# Fitting a minibinder to a MoaF-like domain

The surface this binder covers is made mostly of beta strands bearing aromatic and aliphatic side chains, along with loops and a short stretch of helix. It belongs to a MoaF-like domain-containing protein from the Terrabacteria group.

Target sequence: MVRLSNTLPDQLHQLHENSLPGKSLLYDFGEGARYRLTFVDDTNLDVTVVEDSFFAPGTVNHCTVEITQLRDSLVMITWEEKESSNTVVNVDDFSSHVSYTNITTMSSGQFWRLKGTITEE

Starting binder, 63 residues: QADKVFVEKAEAFLKKMEEKGLEKSDAYQALKAAAELAKKNGGKAKPFFFLYAAIFAFYRRLQ

Here is the predicted structure of the unmutated complex.
């Protein structure tokens, strides 16, 4: 079957907050910034470097998160990186394979936006 | 060993931004603060990778 949607692969369009535990997905923000997000359970997310300009492959960030289902195949993931004083709002659209990451550095008021792609491994 | 690489890479990147006159940019200030914190923490950066991906993306757009 030729894929009848704009999503690749088809299994991503079925992801939602109740099916994420146990899954690992590849997030690619371009320019050699690639990370594996492992949804350990409904509140624990591990972010592992696959490729990065500043950290060695295999380096892990252990995050405590809240996952909110917004629509079928669309979740919002929020957390705080307390040690660096950053907040994160991640909106992941599994039907279009896109991640929007929004970061506020509370100590300086700086605001950062990333857009990346999501694929299955 | 991998932790010590962050300070070296951050300082090299800061120098590149200085050569392009970007010392007042948010990306320069954020990376400089992270490098100073890592030096105080035995060379270890907190592994909030998405921030550094955003800093690098900012720099690449200026090329």
């Amino acid at each position: 079957m030729v894929r009848l949607s704009n999503t690749l692969p088809d299994q991503l369009h079925q992801l939602h907050e109740n099916s994420l535990p146990g899954k690992s997905l590849l997030y690619d923000f371009g320019e050699g910034a690639r990370y594996r997000l492992t949804f350990v359970d409904d509140t624990n997310l591990d972010v592992t470097v696959v490729e990065d300009s500043f950290f060695a492959p295999g380096t892990v960030n252990h995050c405590t998160v809240e996952i909110t289902q917004l629509r079928d195949s669309l979740v919002m993931i929020t957390w705080e990186e307390k040690e660096s004083s950053n907040t994160v709002v991640n909106v992941d659209d599994f039907s279009s394979h896109v991640s929007y990451t929004n970061i506020t550095t509370m100590s300086s008021g700086q605001f950062w936006r990333l857009k990346g792609t999501i694929t299955e491994e | 060993q991998a932790d010590k690489v962050f300070v070296e890479k951050a300082e090299a990147f800061l120098k590149k931004m200085e050569e392009k006159g970007l010392e007042k940019s948010d990306a320069y200030q954020a990376l400089k603060a992270a490098a100073e914190l890592a030096k105080k923490n035995g060379g270890k950066a907190k592994p909030f990778f998405f921030l550094y991906a955003a800093i690098f993306a900012f720099y690449r757009r200026l090329q």

Every structure and effect described here comes from a prediction model, with no binding measurements behind it. Each mutant is compared with the parent sequence, meaning the best design up to that point. All edits are in the binder.

## The strand face and its borders

Problem: What is the effect of isoleucine in place of Phe50, near the start of helix 3?

Solution: The mutant is predicted to bind worse and is set aside. The phenylalanine sits among target Phe29, Tyr35, Leu37, Val47, Trp79 and Thr101. Isoleucine loses these partners and meets target Trp112 instead, which probably leaves a hydrophobic pocket unfilled.

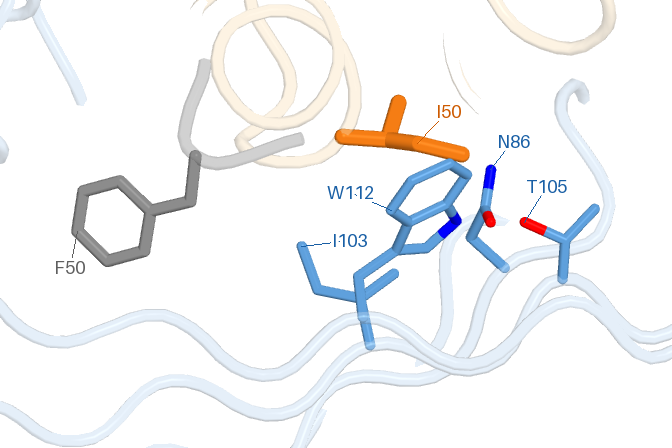
Isoleucine (orange) in place of Phe50 (gray), with the old binder overlaid on the new pose and target Asn86, Ile103, Thr105 and Trp112 in blue. Only one of the repeated predictions is pictured each time, with dashes for its possible hydrogen bonds; the discussion ignores those that don't recur across predictions.

Problem: How does glycine in place of Ala27, in helix 2, fare?

Solution: It is predicted to be tolerated, without benefit, so the parent sequence stands. Alanine rests against target Trp112, which glycine only grazes. The methyl group apparently contributes little.

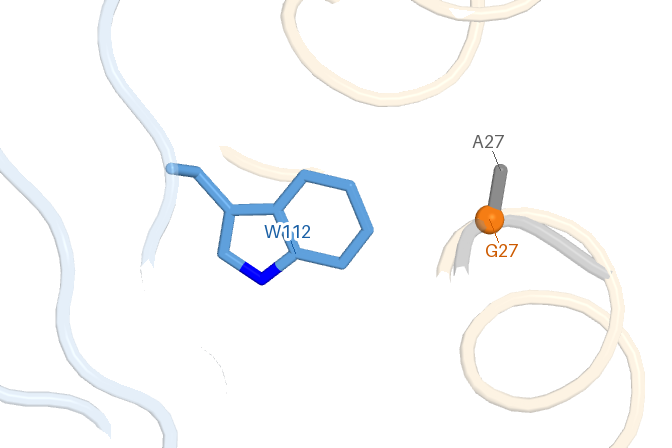
Glycine in place of Ala27, beside target Trp112.

Problem: What follows from isoleucine in place of Leu51, in helix 3?

Solution: The predicted effect is neutral, and leucine stays. Both isomers lie against target Trp112, suggesting that either hydrophobic shape suits its indole ring.

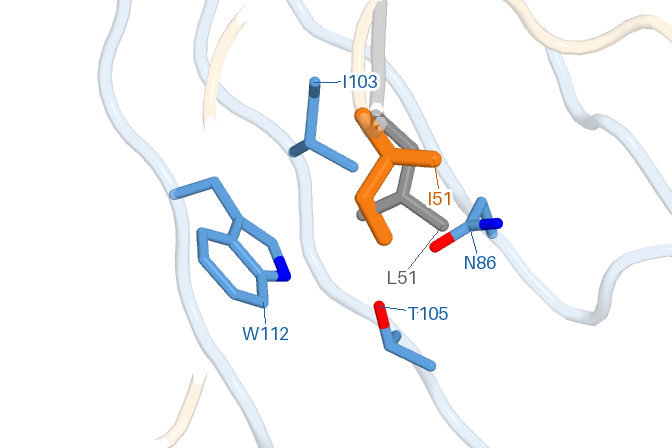
Isoleucine in place of Leu51, with target Asn86, Ile103, Thr105 and Trp112.

Problem: Back in helix 2, what does isoleucine in place of Ala27 do?

Solution: This mutant underperforms in silico and is dropped. Isoleucine still touches target Trp112, but binder Asp26 and Ile55 no longer do, and other helix 3 contacts shift. Since glycine is tolerated, the likely trouble is extra bulk displacing its neighbours.

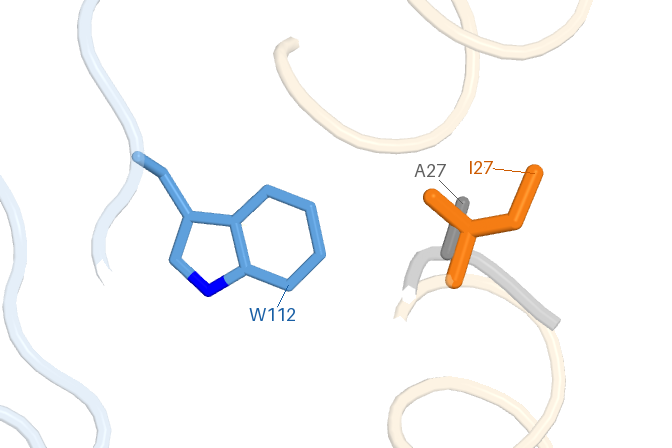
Isoleucine in place of Ala27, next to target Trp112.

Problem: How does the complex respond to tryptophan in place of Ala54, in helix 3?

Solution: The edit is predicted to destabilize the complex, so alanine remains. Alanine fits against target Trp112 and Leu114, whereas tryptophan keeps only Leu114. Binder Ala27 and Ile55 also part from Trp112. Despite new contacts from the binder's loop, the large ring seems to disrupt a close fit.

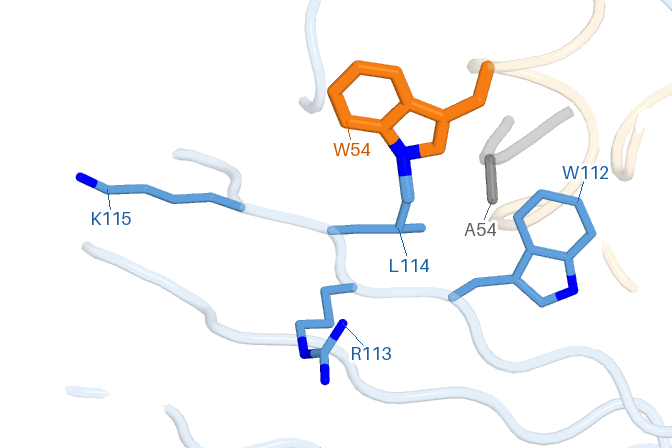
Tryptophan in place of Ala54, with target Trp112, Arg113, Leu114 and Lys115.

Problem: What happens with tyrosine in place of Phe49, at the start of helix 3?

Solution: The predicted effect is negative, and the edit is discarded. Tyrosine keeps the old ring's contacts with target Phe55, Thr59, Val60 and Asn61 but loses Tyr35, Val47 and Val49. Burying a hydroxyl among those largely nonpolar target side chains may be too costly.

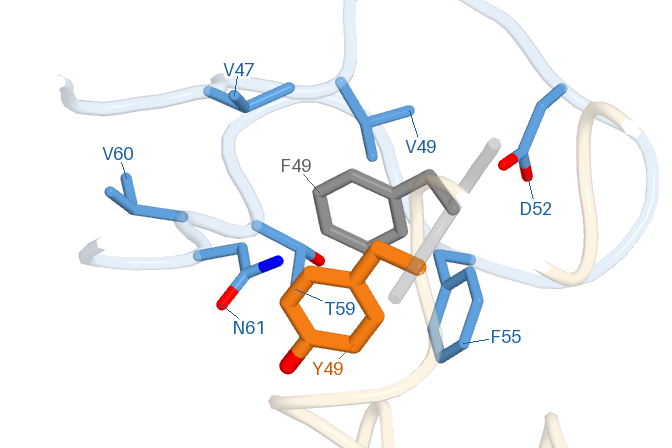
Tyrosine in place of Phe49, among target Val47, Val49, Phe55, Thr59, Val60 and Asn61.

Problem: How does leucine in place of Phe50 compare with the parent sequence?

Solution: It is predicted to bind about equally well, and phenylalanine is retained. Leucine still reaches target Phe29, Tyr35 and Trp79, giving up Leu37, Val47 and Thr101 while adding Leu114. The pocket appears not to require an aromatic ring.

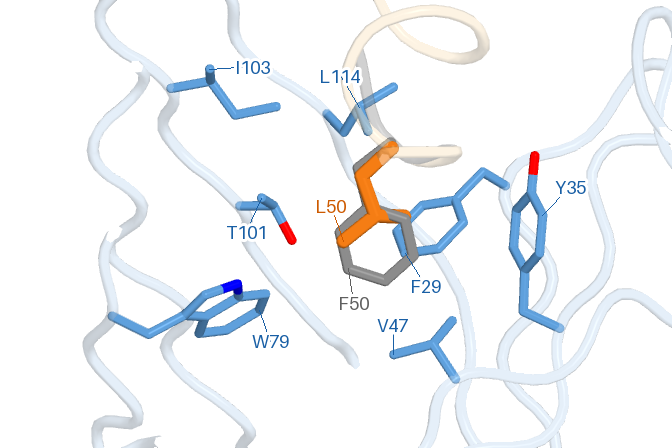
Leucine in place of Phe50, with target Phe29, Tyr35, Trp79 and Leu114.

Problem: And valine in place of Phe50?

Solution: Valine is predicted to be damaging and is not kept. It touches target Thr101, Ile103 and Leu114 but misses the aromatic Phe29, Tyr35 and Trp79. Valine and isoleucine both branch at the beta carbon, while leucine and phenylalanine branch farther out, a shape that plausibly suits both the pocket's depth and the helix.

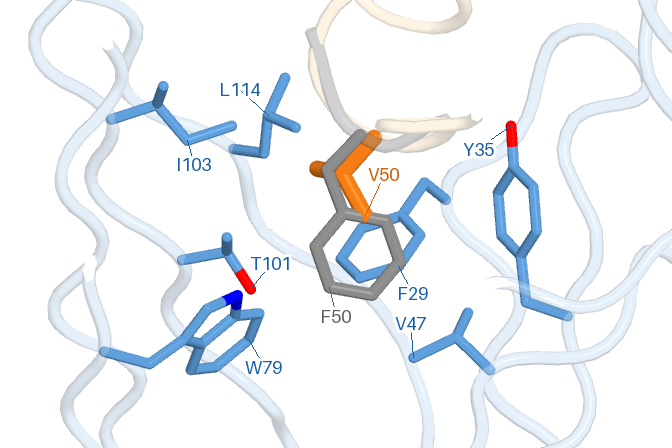
Valine in place of Phe50, with target Phe29, Tyr35, Trp79, Thr101, Ile103 and Leu114.

## The rim of the interface

Problem: What comes of glutamate in place of Phe58, late in helix 3?

Solution: The mutant outperforms in silico and becomes the parent sequence. Phenylalanine has no consistent target partner, and glutamate only brushes target Trp112. Meanwhile, binder Ala27 loses Trp112 and binder Phe50 loses target Val47. The contacts do not explain the gain, though a charged group may suit a presumably exposed position.

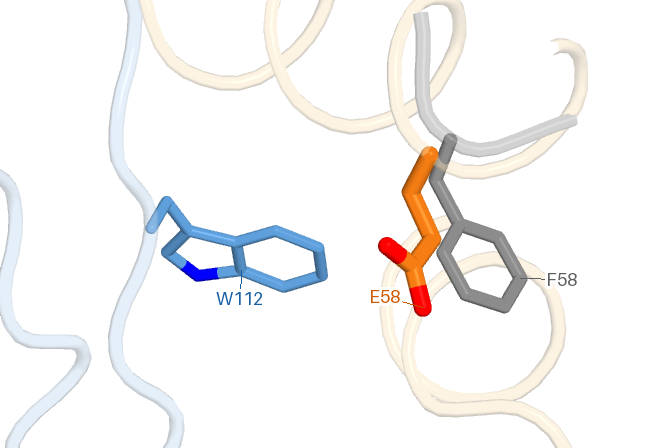
Glutamate in place of Phe58, near target Trp112.

Problem: What does proline in place of Lys46, in the loop before helix 3, do?

Solution: It is predicted to stabilize the complex and is carried forward. Lysine forms a salt bridge with target Glu83; proline gives that up and nestles against Glu83 and Ser84. Proline restricts the backbone, so it may hold the loop in its bound shape, outweighing the lost charge pair.

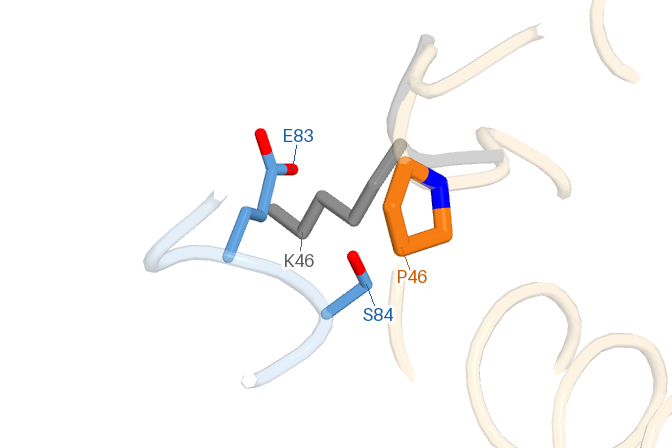
Proline in place of Lys46, beside target Glu83 and Ser84.

## Around the target's Phe54–Phe55 loop

Problem: How does valine in place of Phe49 fare?

Solution: The edit is predicted to be tolerated but brings no advantage, leaving the parent sequence unchanged. Valine holds on to target Tyr35, Val49 and Phe55 while losing Val47, Thr59, Val60 and Asn61. Binder Phe50 regains target Val47, which may compensate.

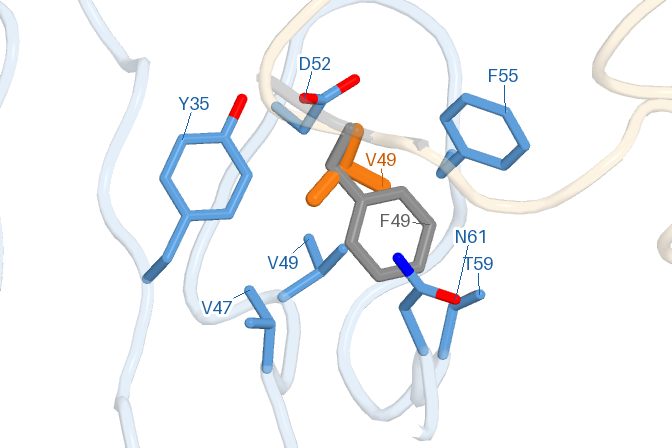
Valine in place of Phe49, with target Tyr35, Val47, Val49 and Phe55.

Problem: What is the effect of leucine in place of Ala10, in helix 1?

Solution: Predicted binding is essentially unchanged, so alanine stays. Leucine settles against target Phe54, which alanine scarcely reaches. Several binder residues already surround that ring, so another may add little.

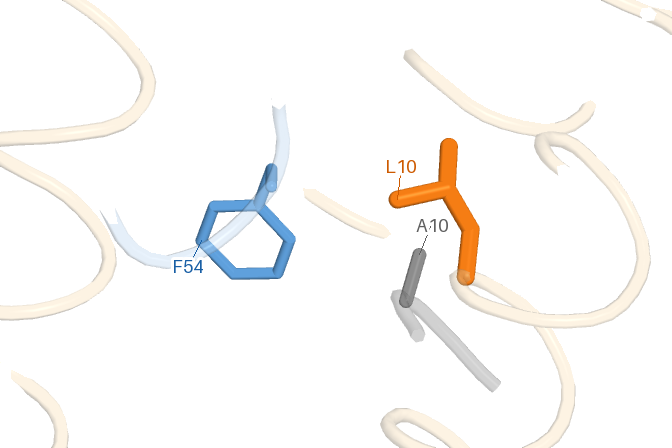
Leucine in place of Ala10, beside target Phe54.

Problem: Earlier in that helix, what follows from glutamine in place of Phe6?

Solution: The mutant is predicted to bind far worse and is rejected. Like phenylalanine, glutamine touches target Phe54 and Phe55, and it adds hydrogen bonds to the target backbone, including at Asp52 and Phe55. However, binder Lys9 and Phe13 leave target Phe54 as binder Val5 and Ala10 move in. Helix 1 seems to shift, and the polar bonds apparently cannot replace aromatic packing.

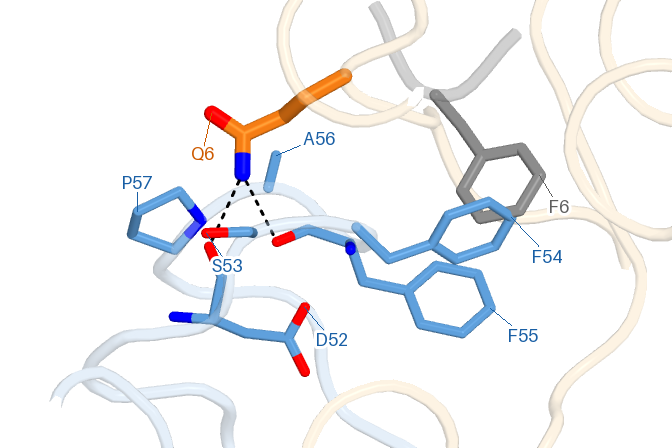
Glutamine in place of Phe6, with the target segment from Asp52 to Pro57.

Problem: What happens with isoleucine in place of Phe49?

Solution: The predicted effect is strongly negative, and phenylalanine remains. Isoleucine keeps all the ring's partners except target Phe55; elsewhere, binder Pro46 loses target Glu83. Losing Phe55 may matter, since the tolerated valine keeps it. Yet tyrosine keeps it too and underperforms, so the position may need target Phe55 together with Tyr35 and Val49.

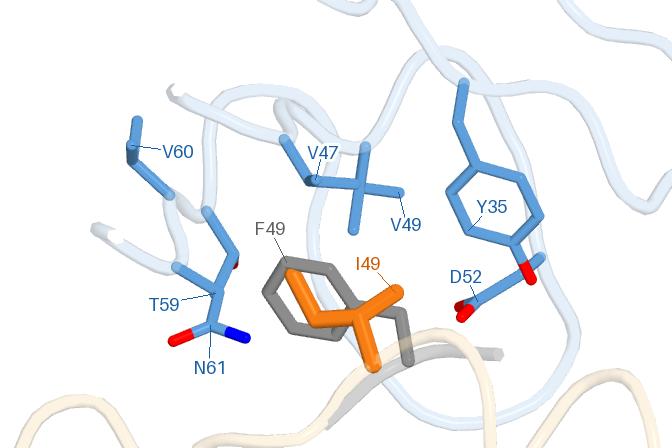
Isoleucine in place of Phe49, among target Tyr35, Val47, Val49, Thr59, Val60 and Asn61.

Problem: How does leucine in place of Phe13, in helix 1, compare?

Solution: Leucine is predicted to be advantageous and enters the parent sequence. Either side chain touches target Phe54, but now binder Phe50 reaches target Val47 and binder Phe56 reaches target Ser53. The smaller residue may let helix 3 sit more closely.

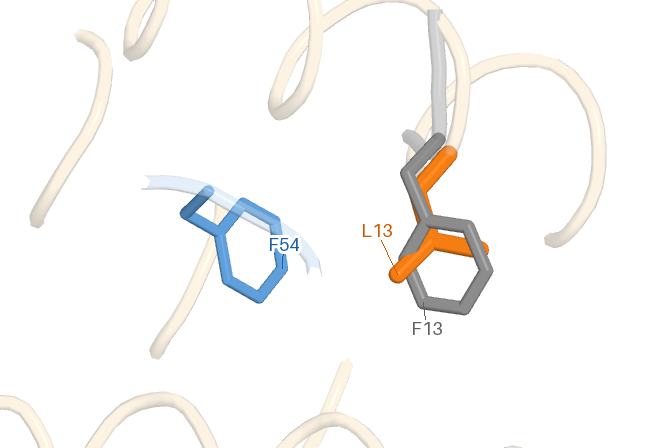
Leucine in place of Phe13, next to target Phe54.

Problem: What comes of glycine in place of Ala53, in helix 3?

Solution: The mutant underperforms by a wide margin in silico, so alanine is kept. Its methyl group presses on target Tyr35, whereas glycine hardly meets Tyr35 or Leu114, and binder Phe50 loses target Val47. A small cavity and a more flexible helix could both contribute.

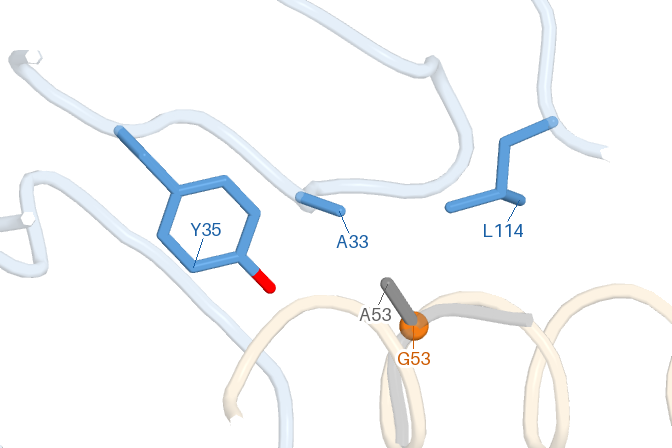
Glycine in place of Ala53, with target Ala33, Tyr35 and Leu114.

## The whole interface

The best design has leucine in place of Phe13, proline in place of Lys46 and glutamate in place of Phe58. It is predicted to bind far better than the starting binder, and its interface is modelled with confidence.

Final sequence: QADKVFVEKAEALLKKMEEKGLEKSDAYQALKAAAELAKKNGGKAPPFFFLYAAIFAEYRRLQ

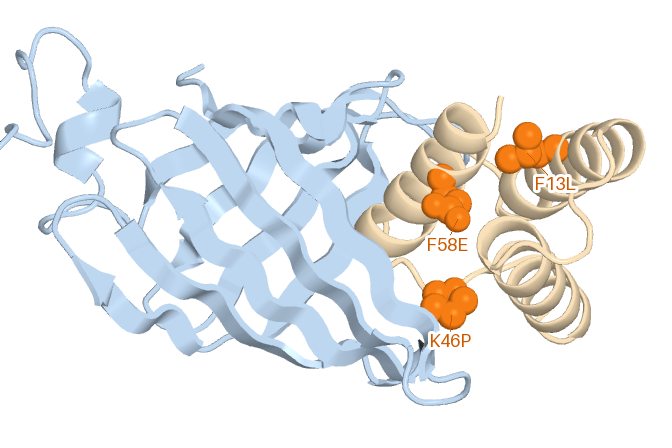
The final complex, with the target in pale blue, the binder in pale orange and the changed side chains as orange spheres.

The predictions favor a hydrophobic core at the start of the binder's helix 3. Position 50 does best with phenylalanine or leucine, which reach target Phe29, Tyr35 and Trp79, and worse with isoleucine or valine. Position 49 accepts phenylalanine or valine, which bridge target Tyr35, Val49 and Phe55, while tyrosine and especially isoleucine are disfavored.

Close fits favor small binder residues: alanine over glycine at 53, alanine over tryptophan at 54, and alanine or glycine over isoleucine at 27. Against the target's Phe54–Phe55 loop, the preferred binder residues are phenylalanine at 6 and leucine at 13; at the rim, they are proline at 46 and glutamate at 58. Overall, the predictions favor matching nonpolar shapes, and they argue against crowding target Trp112 or trading the aromatic ring of binder Phe6 for hydrogen bonds.